A phenylalanine sits on one helix of this target, its greasy ring flanked by a charged aspartate and lysine. It belongs to a helical surface on the phage integrase SAM-like domain-containing protein from Pseudozobellia thermophila, approached here by an 82-residue minibinder. All structures and outcomes below come from a predictive model, and real binding may differ.

Target: MHLSGNTLTDIVETKDHYVLLQRLGRNRSDIHQFMAKLSSYMGEPRTHGQFKRFNRLRQMAKDLVVSNEEIGSTVRHGHNEFYISGLYQKHLARFKSFAHEVSDYLGELKEG

Starting binder: MEIIRKLIRRIERLKDRGKFKKARKLEYILDKIIEEMKEILIKLLNEEDDDEDKEIIREMIRELEELDEELWSIFKSFIFDT

Here is the predicted structure of the unmutated complex.
Amino acid sequence: MHLSGNTLTDIVETKDHYVLLQRLGRNRSDIHQFMAKLSSYMGEPRTHGQFKRFNRLRQMAKDLVVSNEEIGSTVRHGHNEFYISGLYQKHLARFKSFAHEVSDYLGELKEG
Amino acid sequence: MEIIRKLIRRIERLKDRGKFKKARKLEYILDKIIEEMKEILIKLLNEEDDDEDKEIIREMIRELEELDEELWSIFKSFIFDT
């Protein structure tokens, strides 16, 4: 799934609520994919510090799901395209940060 | 955008050679660069009044978003690829 490919530019040019809602759906699927990987045996924390990171990352994922739903609601209520684009871009930045933190956490567990 | 493309090809080559730590480090740096460039271009787009100049900026954003998608695919392969 492409996260950013039809984001700010397409929203400004097309005003197609259906296309943006489809992108939000794909992003929601990505969030759950990362949550599942985090919750797998590969993500099992072994130390107190790892346990704190694990729980924080799980909470970030839950917050991203809520954010995804809130943006979807905003799109359906017909707010202006620049406002929606700003919300979506900030959400994607938060999501990418979360994704990289998950990668770092899993990498640390492999190294011991 | 040609520099970004070259860096993406470098990341792919590092991954293909099994240099995953280097590839992940370069991917992270490039992801941050793309993010910052998108923020700057969006600000310029919102400040620009000339329709022709606006379209130039939009094209730059579209190209950058295409490169971001390529990088995202590579990043996901580090986590979910076998």

Each round edits the reference, the best design so far. Edited residues are always the binder's, and the partners they touch are the target's.

## Round 1: Positions 27, 58, 61, 68

What happens with aspartate in place of Glu27, methionine in place of Arg58, valine in place of Ile61 and asparagine in place of Asp68? Glu27 hydrogen-bonds to His100, Asp68 forms a salt bridge with Lys96, and the others lack steady partners.

Prediction: The variant binds far worse, with no reliable placement. Disturbing those polar links may contribute.

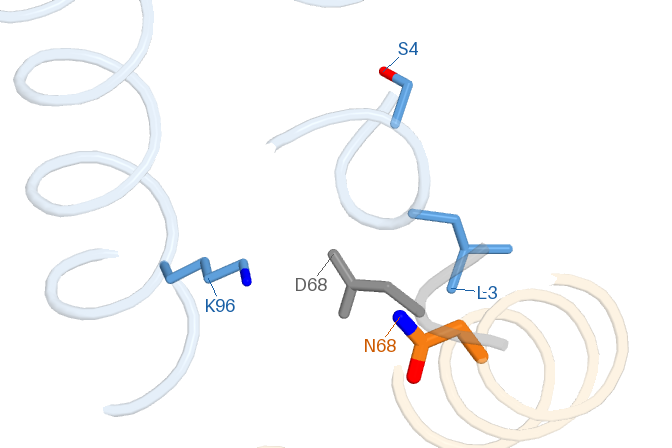
Asparagine in place of Asp68 near Lys96, with the old side chain gray, the new one orange and target residues blue. Only one of the repeated predictions is pictured each time, with dashes for its possible hydrogen bonds; the text goes by what most predictions agree on, which may be fewer bonds.

## Round 2: Position 27

Can histidine in place of Glu27, on the binder's second helix, serve as His100's hydrogen-bond partner?

Prediction: It comes out far behind, and its position is uncertain. A stiff, mostly neutral ring probably cannot stand in for a flexible acid.

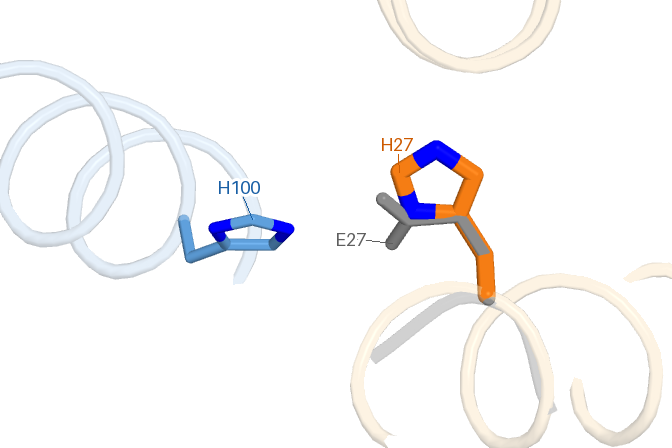
Histidine in place of Glu27 beside His100, overlaid on the reference pose.

## Round 3: Positions 24, 27, 61, 75

How about tyrosine in place of Arg24, aspartate in place of Glu27, phenylalanine in place of Ile61 and methionine in place of Phe75? Arg24 bonds to Ser103 and Asp104, and Glu27 to His100. Ile61 has no regular partner, while Phe75 rests against Phe34, Ala99, His100 and Ser103.

Prediction: The design is far inferior by the score. The binder shifts, and although Asp27 still reaches His100, Tyr24 only leans on Ser103 and Met75 finds no steady contact. Losing the ring's packing and arginine's bonds could both hurt.

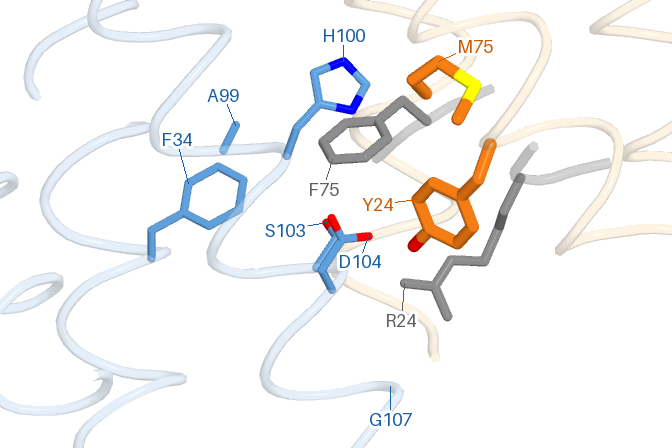
Tyrosine in place of Arg24 and methionine in place of Phe75, with Phe34, His100, Ser103 and Asp104.

## Round 4: Position 65

What does leucine in place of Glu65 do? This third-helix glutamate has no consistent target contact.

Prediction: Binding is much worse, and the model cannot settle on an arrangement. The contacts do not explain why.

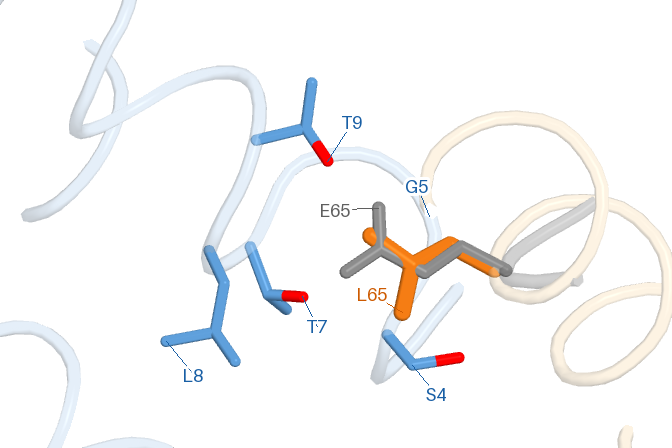
Leucine in place of Glu65, overlaid on the reference pose near Thr7, Leu8 and Thr9.

## Round 5: Positions 24, 61, 65, 79

What follows from glutamate in place of Arg24, leucine in place of Ile61, serine in place of Glu65 and phenylalanine in place of Ile79? Arg24 engages Ser103 and Asp104, Ile79 touches Phe34, Lys37 and Ser103, and the others lack stable contacts.

Prediction: This combination falls behind. Phe79 extends to Val102 and Leu106, but Glu24 brings negative charge close to Asp104, and the binder's Glu27 loses His100. Repulsion may outweigh the added packing.

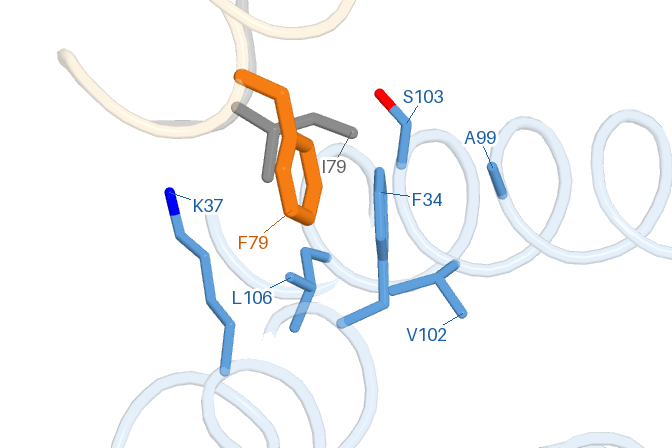
Phenylalanine in place of Ile79 among Phe34, Lys37, Val102, Ser103 and Leu106.

## Round 6: Position 72

How does phenylalanine in place of Trp72 fare? The tryptophan, on the third helix, lies against Asp30, Phe34, Phe95, Lys96 and Ala99.

Prediction: It binds better and becomes the reference. Phe72 keeps those neighbors except Asp30, and the binder's Lys76 now meets Phe34. The smaller ring probably fits this largely nonpolar patch more comfortably.

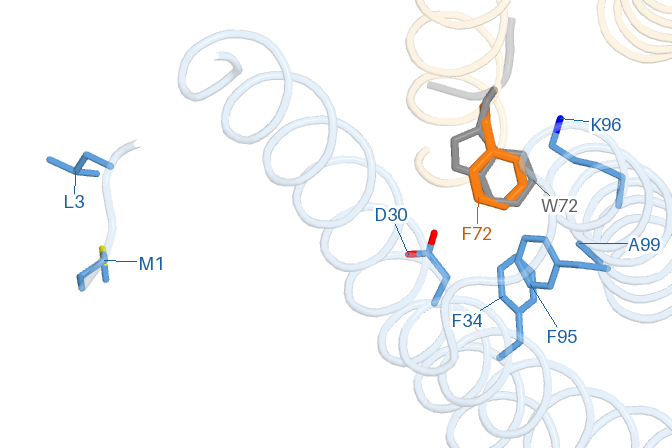
Phenylalanine in place of Trp72, with Asp30, Phe34, Phe95, Lys96 and Ala99.

## Round 7: Positions 35, 46, 72, 79

What about isoleucine in place of Glu35, tyrosine in place of Asn46, tryptophan in place of Phe72 and aspartate in place of Ile79? Glu35 grazes Ala93, Asn46 touches Phe82, and Phe72 and Ile79 both contact Phe34.

Prediction: The variant trails badly, with no dependable docking. Tryptophan has already scored below phenylalanine, and a charge beside Phe34 may add to the cost.

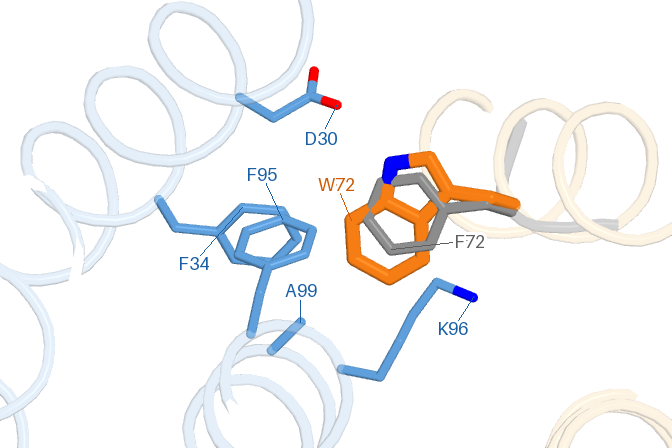
Tryptophan in place of Phe72, overlaid on the reference pose by Phe34 and Phe95.

## Round 8: Position 65

Does glutamine in place of Glu65 matter? In the current reference, the glutamate forms a salt bridge with Arg23.

Prediction: The score is about level, and the reference stays. Gln65 still lies against Arg23. Given leucine's result, polarity may matter more here than charge.

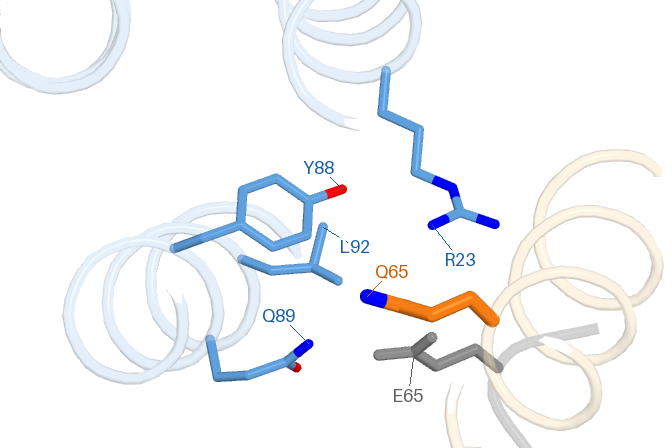
Glutamine in place of Glu65, with Arg23, Tyr88, Gln89 and Leu92.

## Round 9: Positions 31, 35, 68, 72

What comes of glutamate in place of Asp31, aspartate in place of Glu35, serine in place of Asp68 and tyrosine in place of Phe72? Both original aspartates pair with Lys96, Glu35 brushes Ala93, and Phe72 occupies the Phe34 patch.

Prediction: The design binds worse. Glu31 and Asp35 pair with Lys96, which Ser68 hardly reaches. The binder shifts, and Tyr72 hydrogen-bonds to Asp30 but leaves Phe34, possibly a poor exchange.

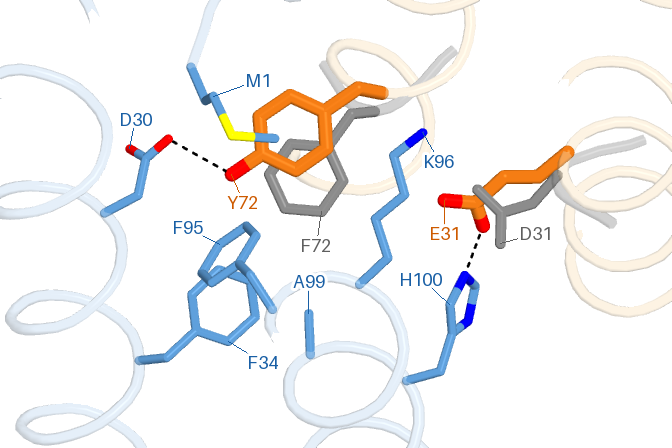
Tyrosine in place of Phe72 and glutamate in place of Asp31, with Asp30, Phe34, Phe95, Lys96 and His100.

## Round 10: Positions 68, 75, 79, 80

How do leucine in place of Asp68, serine in place of Phe75, tryptophan in place of Ile79 and leucine in place of Phe80 perform? Asp68 pairs with Lys96, while the rest cluster around Phe34.

Prediction: They are greatly inferior by the score, leaving the binding geometry unclear. Reshaping the hydrophobic cluster while removing a salt bridge is plausibly too disruptive.

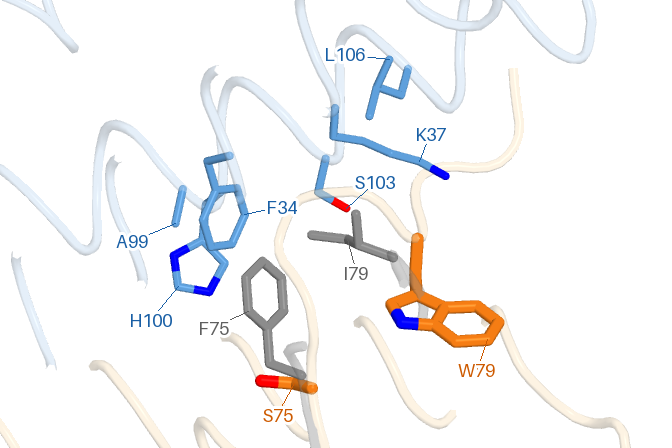
Tryptophan in place of Ile79 and serine in place of Phe75, overlaid on the reference pose near Phe34, Lys37 and Ser103.

## Round 11: Position 79

What changes with valine in place of Ile79, which touches Phe34, Lys37 and Ser103?

Prediction: Binding is essentially unchanged, so isoleucine stays. Val79 retains Phe34 and Ser103 but misses Lys37, suggesting that this last contact is dispensable.

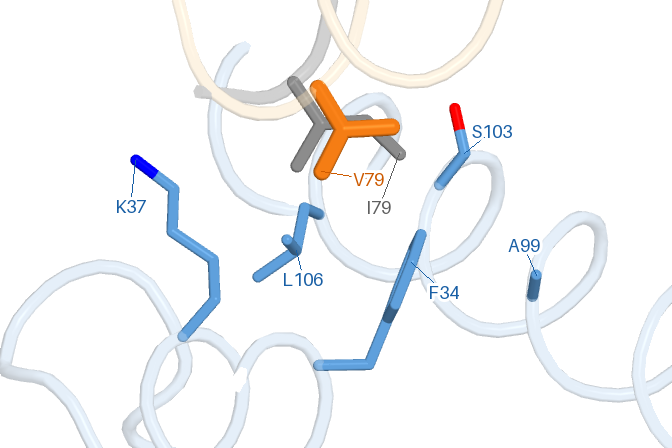
Valine in place of Ile79, with Phe34, Lys37 and Ser103.

## Round 12: Positions 24, 28, 31, 72

What results from lysine in place of Arg24, arginine in place of Tyr28, serine in place of Asp31 and methionine in place of Phe72? Arg24 bonds to Ser103 and Asp104, Tyr28 and Asp31 touch His100, Asp31 also pairs with Lys96, and Phe72 meets Phe34.

Prediction: The set lands far behind, without a convincing pose. Removing aromatic rings may be responsible, though no edit is isolated.

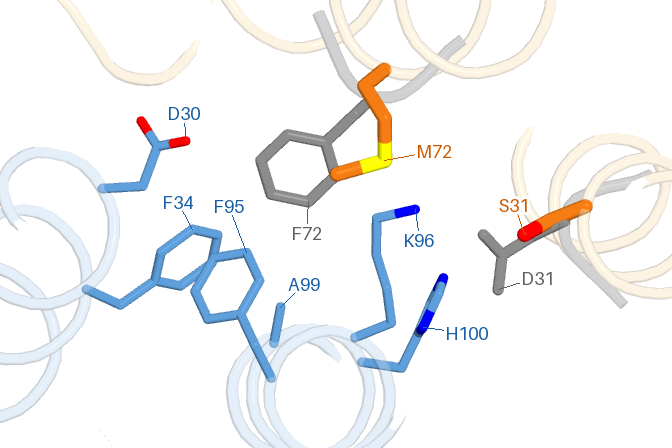
Methionine in place of Phe72 and serine in place of Asp31, overlaid on the reference pose near Phe34, Lys96 and His100.

## Round 13: Position 72

How does the target receive glutamate in place of Phe72, whose ring contacts Phe34, Phe95, Lys96 and Ala99?

Prediction: The binder does far worse and cannot be placed with confidence. Burying an acid against nonpolar side chains, near Asp30, is probably costly.

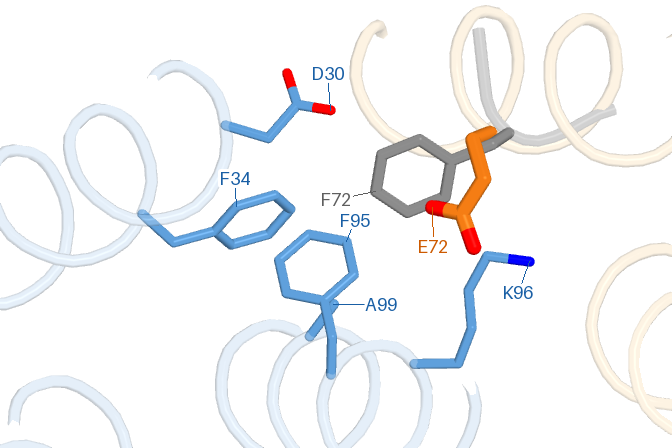
Glutamate in place of Phe72, overlaid on the reference pose by Asp30, Phe34 and Phe95.

## Round 14: Position 35

What is the effect of leucine in place of Glu35, a second-helix residue that just skims Ala93?

Prediction: Leucine comes out ahead and joins the reference. It nestles against Leu92 and Lys96, and its backbone hydrogen-bonds to Gln89. The binder also gains a salt bridge from its Arg58 to the target's Glu81. A greasy side chain likely covers this spot better than an acid.

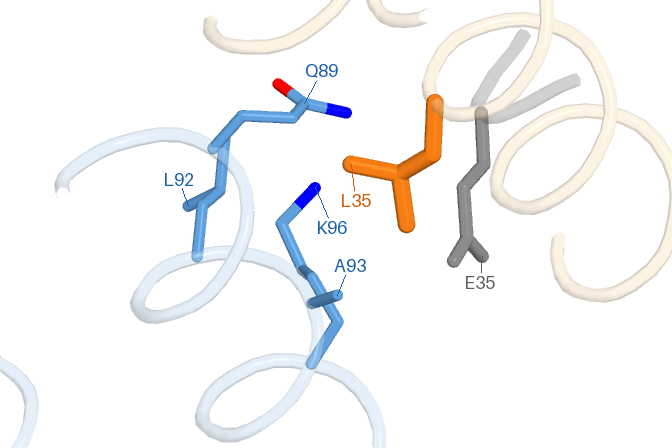
Leucine in place of Glu35, with Gln89, Leu92, Ala93 and Lys96.

## Round 15: Positions 31, 46, 66, 78

Where do serine in place of Asp31, glycine in place of Asn46, aspartate in place of Glu66 and isoleucine in place of Phe78 lead? Asp31 touches His100 and pairs with Lys96, Asn46 rests on Phe82, and the others have no lasting contacts.

Prediction: The design is superior by the score, and all four edits carry forward. Ser31 hydrogen-bonds to Lys96, Gly46 scarcely meets Phe82, Ile78 stays unengaged, and the binder's Leu35 loses Leu92. Asp66 gains a salt bridge with Arg23, which may help, but no single edit can take credit.

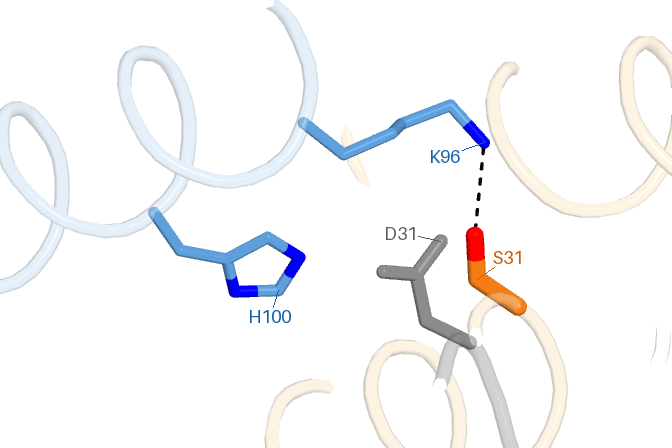
Serine in place of Asp31, with Lys96 and His100.

## Round 16: Positions 42, 55, 65, 69

What happens with glutamate in place of Ile42, glutamine in place of Glu55, alanine in place of Glu65 and asparagine in place of Glu69? Ile42 contacts Phe82, Ser85 and Gln89, and Glu55 touches Val12. Glu65 and Glu69 pair with Arg23, Glu69 also with Arg26.

Prediction: Binding is far worse, with no trustworthy pose. Stripping acids from the arginines and placing charge against Phe82 could both contribute.

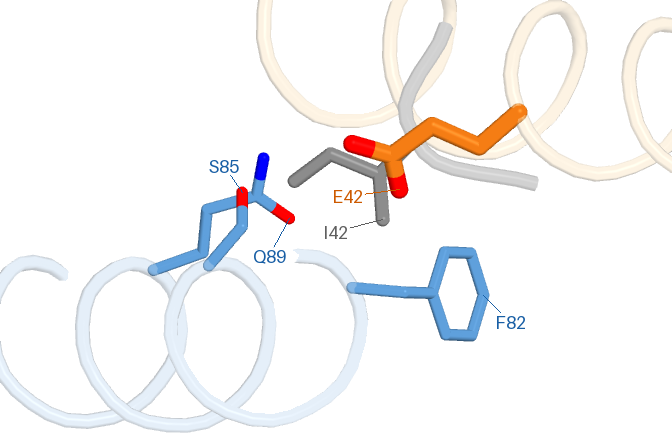
Glutamate in place of Ile42, with Phe82, Ser85 and Gln89.

## What the target wants

The best design comes from round 15 and is predicted to bind far better than the start, with a confidently modelled interface.

Final binder: MEIIRKLIRRIERLKDRGKFKKARKLEYILSKIILEMKEILIKLLGEEDDDEDKEIIREMIRELEDLDEELFSIFKSIIFDT

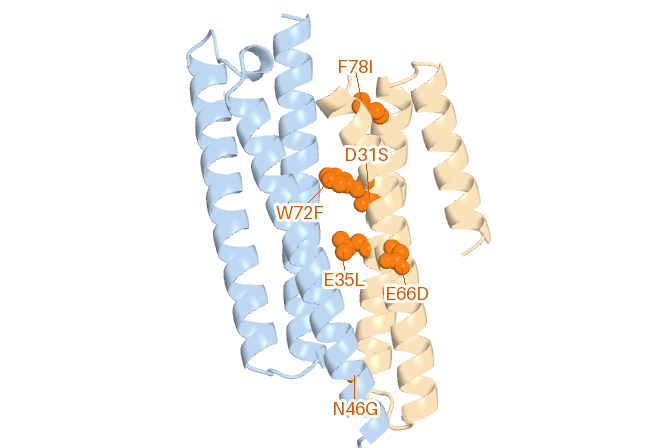
The final complex, with the target pale blue, the binder pale orange and side chains changed from the start as orange spheres.

The predictions favor a hydrophobic cluster around the target's Phe34, formed by the binder's Phe72, Phe75, Ile79 and Phe80. Phenylalanine beats tryptophan at 72, and valine does about as well as isoleucine at 79. Further along, the binder's Leu35 and Ile42 cover the target's stretch from Phe82 to Ala93.

Around this packing, the favored design offers polar partners: Arg24 for the target's Ser103, Glu27 for its His100, Ser31 and Asp68 for its Lys96, and acids at 65, 66 and 69 for its Arg23, though glutamine is tolerated at 65.

The clearest edits to avoid, each predicted to be far worse on its own, are glutamate at 72, histidine at 27 and leucine at 65. Combined edits suggest, less firmly, keeping the ring at 75 and keeping acids out of positions 24, 42 and 79.